# Side-chain changes in a minibinder against a Spo0E-like protein

The binder covers a helical surface of the Spo0E-like sporulation regulatory protein from Sporobacter termitidis. A cluster of glutamates lies beside a largely uncharged patch of methionine, isoleucine, serine and threonine, and a histidine, a lysine and a tyrosine complete the site. The binder, a 76-residue miniprotein, meets this surface with its first and fourth helices. All structures and effects on binding described here are computed rather than measured.

Target sequence: MRMGGIHMKKYDDMSTEELNNEIKRLKDLLEEVIEEREMIFSTTGIHRSVQYHVVKYETEINEIKENIDHISRLAEGRAAM

Starting binder sequence: SGLTPAEREEAERRKAIGKYEWNVRRSRRSENADFRREVASVSEEDFLAMPVAEQQATIMRFVPALIAAFEAARAQ

Predicted structure:
């Protein structure tokens, strides 16, 4: 269980404004991690030693996407009330 | 087919400059002192004056520091 479980409890205590700010922060982070992965690929190509590190970037990207999706649904649920 | 050698070199130079600019912007936002120091060791003026092969080698040297900065942030 990576960041999702712990962050789910934390997000329950946030206001809608705090949730939206967190979504913005995570989207900015996602863009940066994607750009870093692409910088590495475009600079080094696919090399065995670099491949290992790129998998870690892909894992982080997926985790950020999952958190954004979760928080967005939480924020949308509050707005619908 | 496609590009002449001169056109290929110009394209590679433009890519290297774009990568340098990206690394400068990224390093300014990094909490990692080693990555910031590595990028700062090469001023924009010095980078632009390099032959394209040296520009490419310089960008290659930034990659390990970028990776180390990413991994250090995850270890916390």
């Amino acid at each position: 269980m990576r960041m999702g479980g712990i962050h789910m409890k934390k997000y329950d205590d946030m206001s809608t404004e705090e949730l939206n700010n967190e979504i913005k922060r995570l989207k900015d982070l996602l863009e940066e991690v994607i750009e870093e992965r692409e910088m590495i690929f475009s600079t080094t190509g696919i090399h065995r030693s670099v491949q290992y590190h790129v998998v870690k970037y892909e894992t982080e990207i997926n985790e950020i996407k999952e958190n954004i999706d979760h928080i967005s649904r939480l924020a949308e649920g509050r707005a619908a009330m | 087919s496609g590009l002449t050698p001169a056109e290929r070199e110009e394209a590679e130079r433009r890519k290297a400059i774009g990568k340098y600019e990206w690394n400068v912007r990224r390093s300014r936002r990094s909490e990692n002192a080693d990555f910031r120091r590595e990028v700062a060791s090469v001023s924009e003026e010095d980078f632009l004056a390099m032959p394209v092969a040296e520009q490419q080698a310089t960008i290659m040297r930034f990659v390990p520091a970028l990776i180390a900065a990413f991994e250090a942030a995850r270890a916390q």

Each variant is made from and compared with the current lead, initially the starting design.

## K19G

Replacing Lys19 in binder helix 1 with glycine is predicted to destabilize the complex severely. The lysine lies against target Met39 and Ser42 and donates a hydrogen bond to the Ser42 backbone, whereas the glycine variant cannot be placed reliably. Loss of these contacts is a likely cause, and glycine may also weaken the helix.

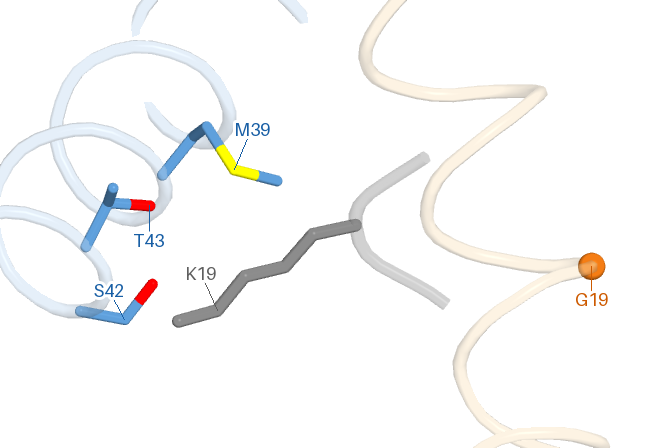
K19G laid onto the earlier pose, with the old side chain in gray, the new residue in orange and target Met39, Ser42 and Thr43 in blue. Throughout, dashed lines are the polar contacts of just the one model drawn; the text goes by what most predictions agree on, which may be fewer bonds.

## N23V

With N23V, also in helix 1, the modelled interaction gets stronger. Binder Asn23 only grazes target Met39, while valine packs against it. A nonpolar side chain probably suits methionine better than an amide does. This variant becomes the current lead.

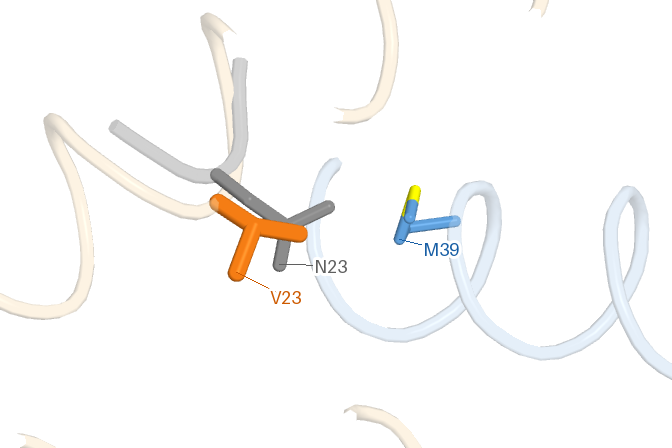
N23V beside target Met39.

## R26Y

The change R26Y is strongly disfavored by the calculation. Binder Arg26 forms salt bridges with target Glu32 and Glu36, but tyrosine scarcely reaches Glu36. Binder Trp22 also loses its hydrogen bond to target Glu35 and its packing against Glu36. A neutral ring appears to be a poor substitute for a flexible cation among these carboxylates.

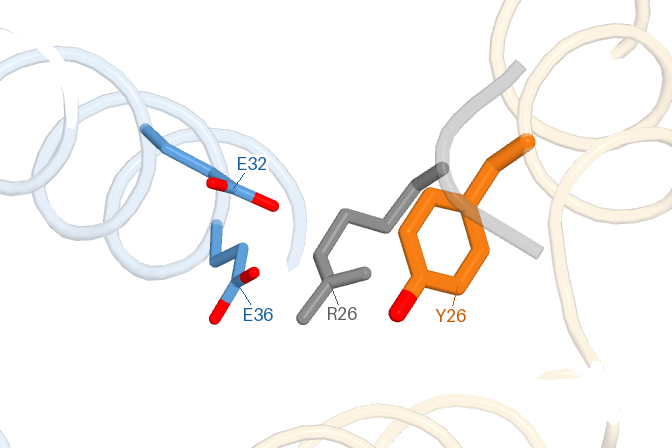
R26Y with target Glu32 and Glu36.

## V63T

Predicted binding is greatly reduced by V63T in helix 4. Binder Val63 rests on target Ile40, Thr43 and Thr44; with threonine, no dependable arrangement of the complex emerges. Because the two side chains have nearly the same shape, the result suggests that a hydroxyl is costly in this packed site.

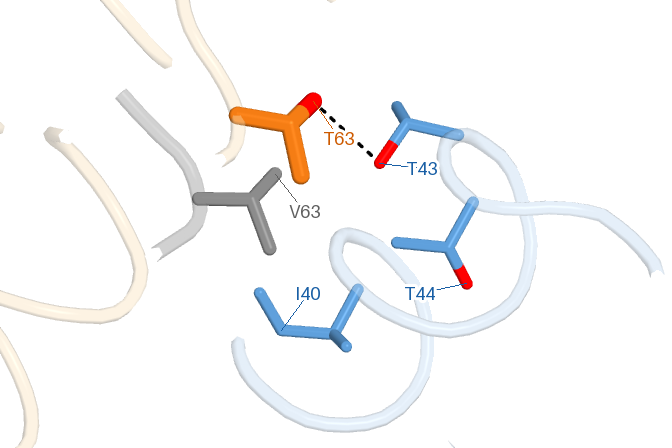
V63T with target Ile40, Thr43 and Thr44.

## K19R

Exchanging binder Lys19 for arginine weakens the modelled interaction. Arginine keeps the contact with target Met39 and the hydrogen bond to the Ser42 backbone, but no longer packs against Ser42. Positive charge alone therefore seems insufficient, and the slimmer lysine may fit more closely.

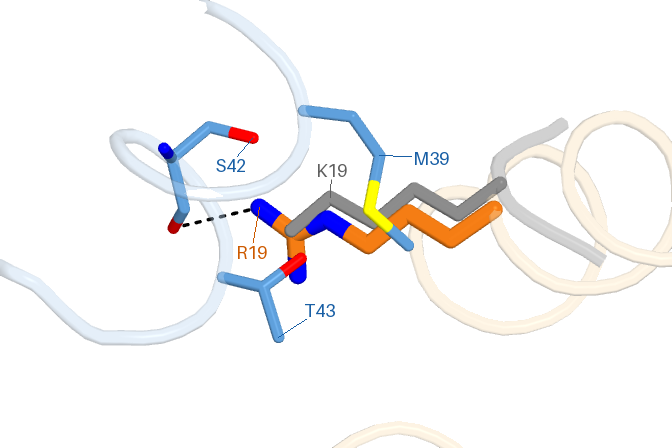
K19R near target Met39, Ser42 and Thr43.

## L66I and E71A

Together, L66I and E71A in helix 4 are predicted to be very harmful. Binder Ile66 retains the leucine's contact with target Glu36 and adds Ile40. Binder Ala71, however, gives up the glutamate's hydrogen bond to target His53 and salt bridge to Lys56. This variant alone cannot apportion the effect between the two changes.

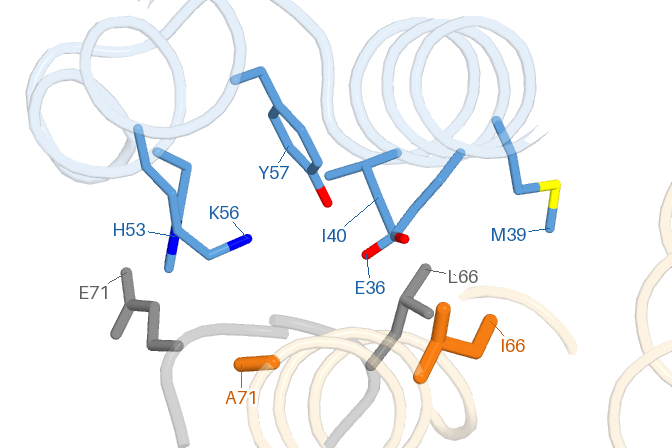
L66I and E71A with target Glu36, Ile40, His53 and Lys56 among the surrounding residues.

## E71A

On its own, E71A also sharply reduces predicted binding. Alanine makes only marginal contact with target Lys56, and binder Arg74 now lies close to that like charge. Binder Glu71 thus seems both to anchor the helix at target His53 and Lys56 and to offset nearby positive charge. Its removal could account for the preceding result, leaving the effect of L66I unresolved.

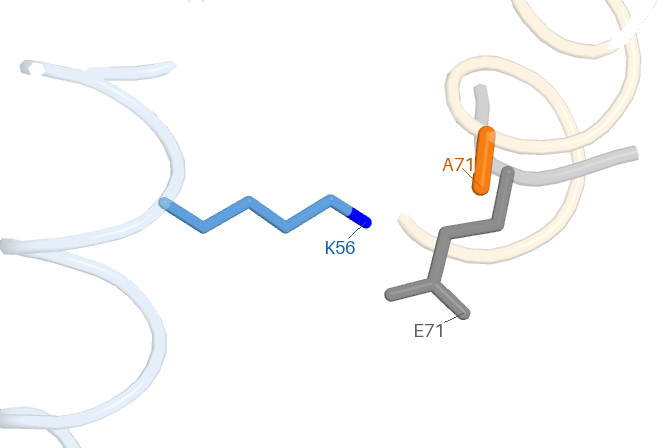
E71A near target Lys56, with the old binder laid onto the new pose.

## F70H

Predicted binding is essentially unchanged by F70H. Binder Phe70 lies against target Lys56, Tyr57 and Glu60. Histidine keeps Tyr57, touches Val33 and forms hydrogen bonds with Glu36 and Glu60, while neighboring binder Glu71 loses some packing. Polar gains may balance the packing losses, and the current lead retains phenylalanine.

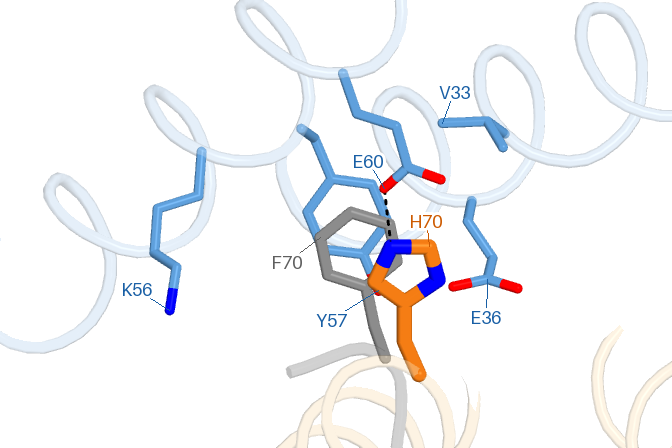
F70H with target Val33, Glu36, Lys56, Tyr57 and Glu60.

## V23F and Q56R

The combination of V23F and Q56R is predicted to stabilize the complex. Binder Phe23 contacts target Met39, as valine does, but offers a broader surface, and aromatic rings often associate well with methionine sulfur. Binder position 56 has no persistent target contact as either glutamine or arginine. Phenylalanine is the more obvious explanation, but the changes are not separated, and added positive charge could act at a distance. Both are carried forward.

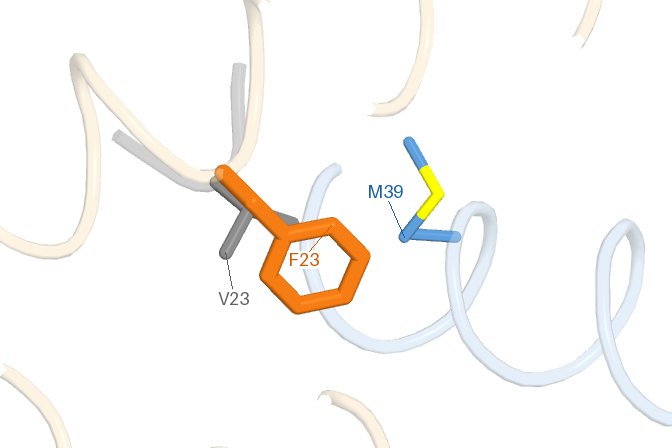
V23F beside target Met39.

## P64F

Substituting phenylalanine for binder Pro64 is predicted to be harmless, without a clear benefit. Proline makes no lasting contact, whereas the ring reaches target Val50. Meanwhile, binder Val63 loses target Thr44 and binder Leu66 loses target Ile40, which may cancel the gain. The change is not retained.

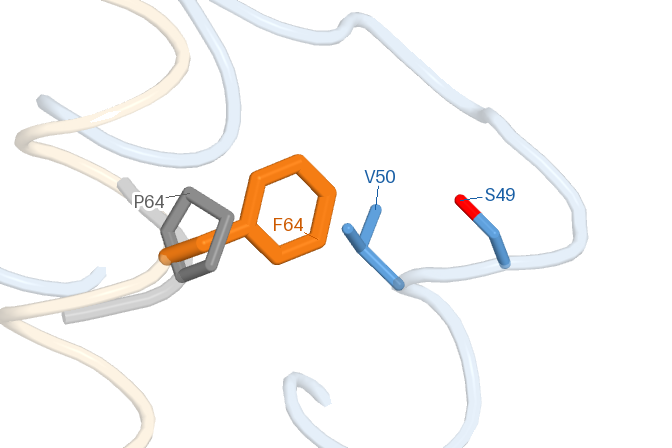
P64F near target Ser49 and Val50.

## F23Q

The modelled interaction gets much weaker with F23Q. Glutamine still touches target Met39, but helix 4 contacts rearrange, with binder Val63 leaving target Ile40 and binder Leu66 leaving target Glu36. Taken with the earlier asparagine and valine, this suggests that position 23 needs nonpolar character as well as reach.

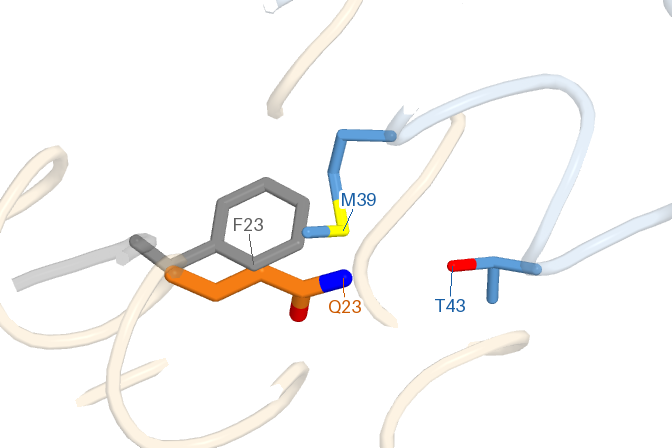
F23Q with target Met39 and Thr43.

## I67S

Serine in place of binder Ile67 is predicted to destabilize the complex greatly. Isoleucine packs against target Ile40 and His53, while serine offers only a hydrogen bond to His53. The salt bridges from binder Arg26 and Arg29 to target Glu32 also disappear. The new polar bond apparently cannot replace hydrophobic bulk here.

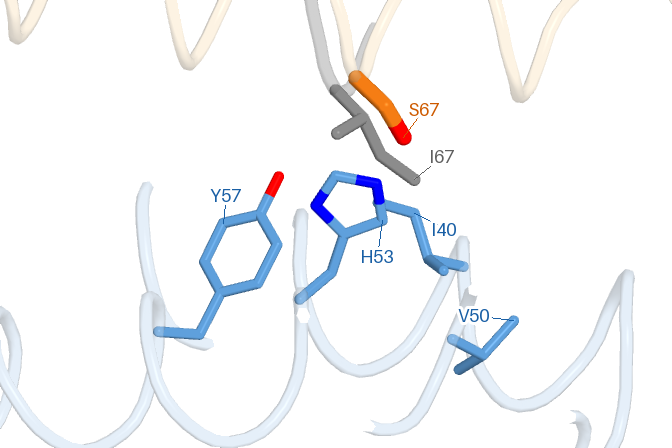
I67S with target Ile40, Val50, His53 and Tyr57.

## V63Y

The calculation heavily disfavors V63Y. Tyrosine preserves the valine's contacts with target Thr43 and Thr44 but exchanges Ile40 for Val50. The ring is probably too large to sit where valine does. Alongside V63T, this points to a preference for a compact, nonpolar residue.

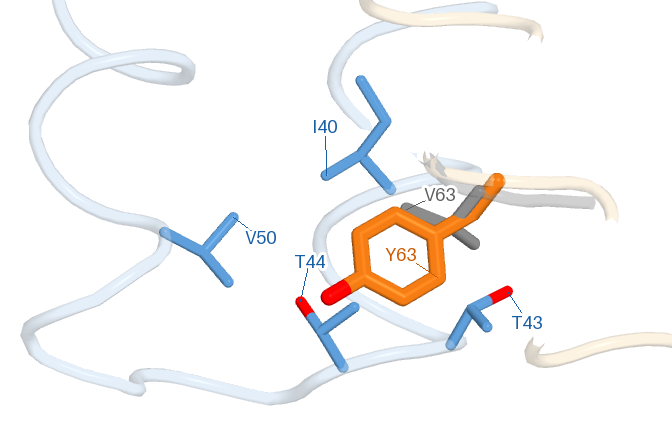
V63Y with target Ile40, Thr43, Thr44 and Val50.

## K19G and W22M

Pairing K19G with W22M produces a large fall in predicted binding. Binder Met22 touches the same target residues as tryptophan, namely Glu35, Glu36 and Met39, but binder Gly19 loses target Ser42 and hardly meets Met39. The binder shifts, and its Arg26 and Arg29 part from target Glu32. Since K19G alone is strongly disfavored in the starting design, the contribution of W22M remains uncertain.

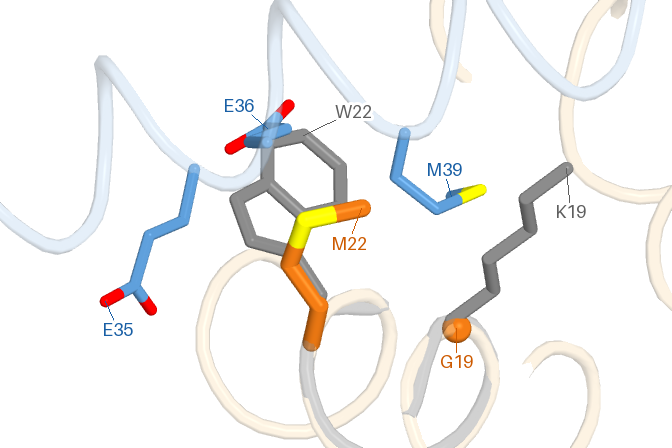
W22M and K19G with target Glu35, Glu36 and Met39, the old binder laid onto the new pose.

## K19N and I67K

The variant carrying K19N and I67K is predicted to bind far more weakly. Its placement is too uncertain for new contacts to be assigned. Asparagine may be too short to reach the backbone of target Ser42, and lysine brings a charge to the position facing target Ile40; either or both could be responsible.

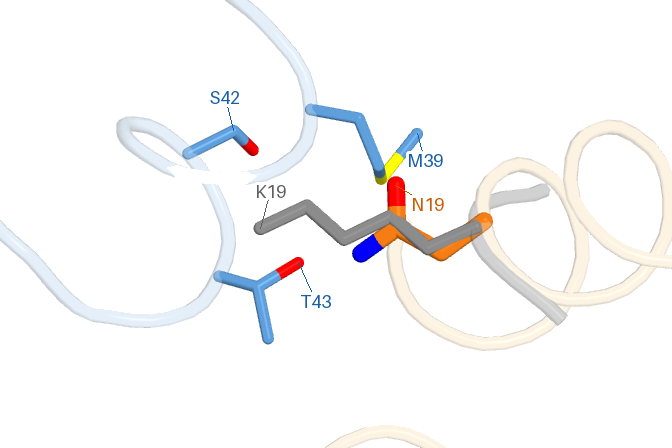
K19N with target Met39, Ser42 and Thr43.

## E71P

Proline at binder position 71 is predicted to be harmful. The glutamate's bonds to target His53 and Lys56 vanish, and binder Arg74 trades its salt bridge with target Glu60 for one with Glu36. As with alanine, loss of the carboxylate is a plausible cause, although the contacts do not explain why proline costs less.

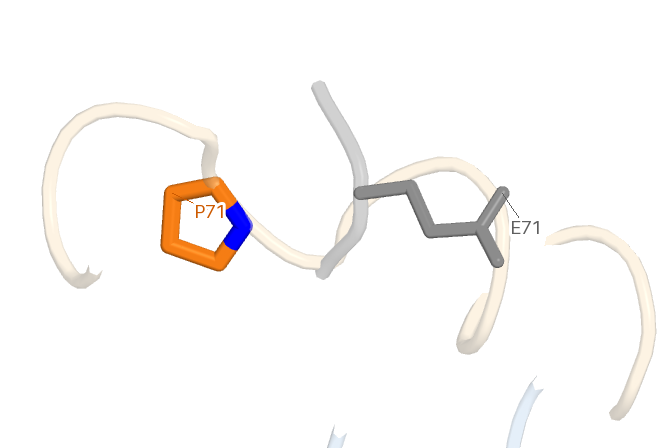
E71P with the old binder laid onto the new pose and no target residue near enough to draw.

## K19E and M60L

When K19E accompanies M60L, the modelled interaction gets weaker. Binder Leu60 keeps the methionine's contacts with target Thr43 and Thr44. Binder Glu19 lies against target Met39 and Thr43 and hydrogen-bonds to Ser42, while binder Lys15 takes over the bond to the Ser42 backbone. That replacement may soften the loss of Lys19, though neither change is tested alone.

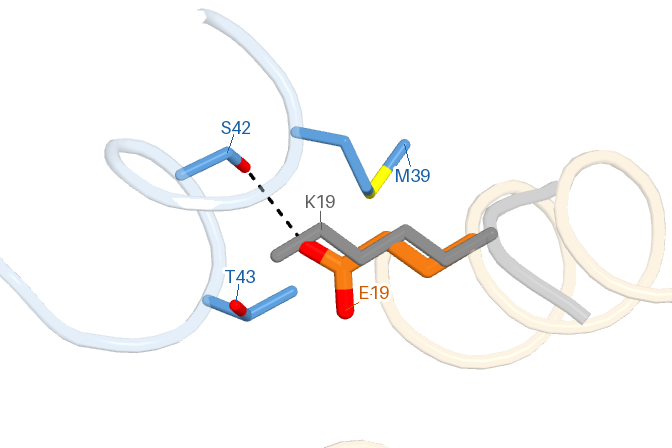
K19E near target Met39, Ser42 and Thr43.

## F70R

Predicted binding is improved by F70R. Arginine keeps the phenylalanine's contact with target Tyr57 and replaces its packing against Lys56 and Glu60 with salt bridges to Glu32, Glu36 and Glu60. These ion pairs seem to outweigh the approach of binder Arg74 to the like charge of target Lys56. The change is retained.

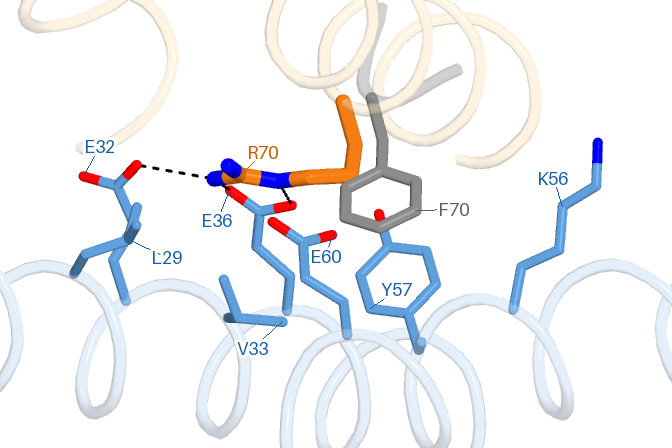
F70R among target residues including Glu32, Glu36, Lys56, Tyr57 and Glu60.

## The final design and the target's preferences

The best design overall carries N23F (by way of valine), Q56R and F70R. Its interface is modelled with confidence, and its predicted binding is much stronger than that of the starting design.

Final binder sequence: SGLTPAEREEAERRKAIGKYEWFVRRSRRSENADFRREVASVSEEDFLAMPVAEQRATIMRFVPALIAAREAARAQ

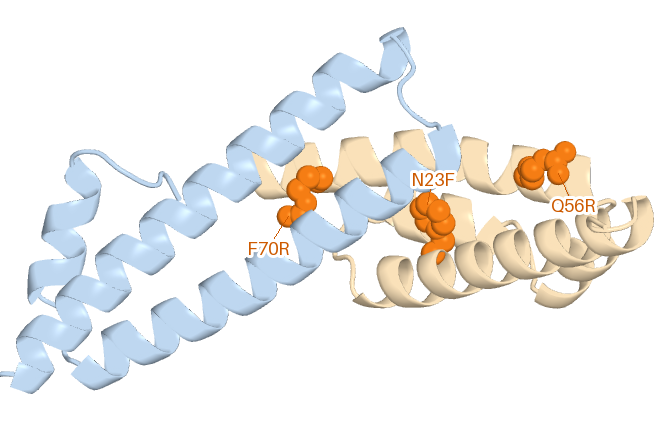
The final complex, with the target in pale blue, the binder in pale orange and side chains that differ from the start as orange spheres.

The predictions favor a nonpolar center. Binder Trp22 and Phe23 cover target Met39, while binder Ile59, Met60, Val63, Leu66 and Ile67 cover the patch formed by target Ile40, Thr43 and Thr44. Among the residues tried, binder position 23 does best with a hydrophobic side chain, 63 with compact valine and 67 with aliphatic bulk.

Around this center, the calculation favors matched polar partners: binder arginines at 26, 29, 70 and 74 facing target Glu32, Glu36 and Glu60, binder Glu71 facing target His53 and Lys56, and binder Lys19 reaching the backbone of target Ser42. It disfavors polar residues at binder positions 23, 63 and 67, a large ring at 63, loss of the charge at 26 or 71, and replacement of Lys19, even by arginine.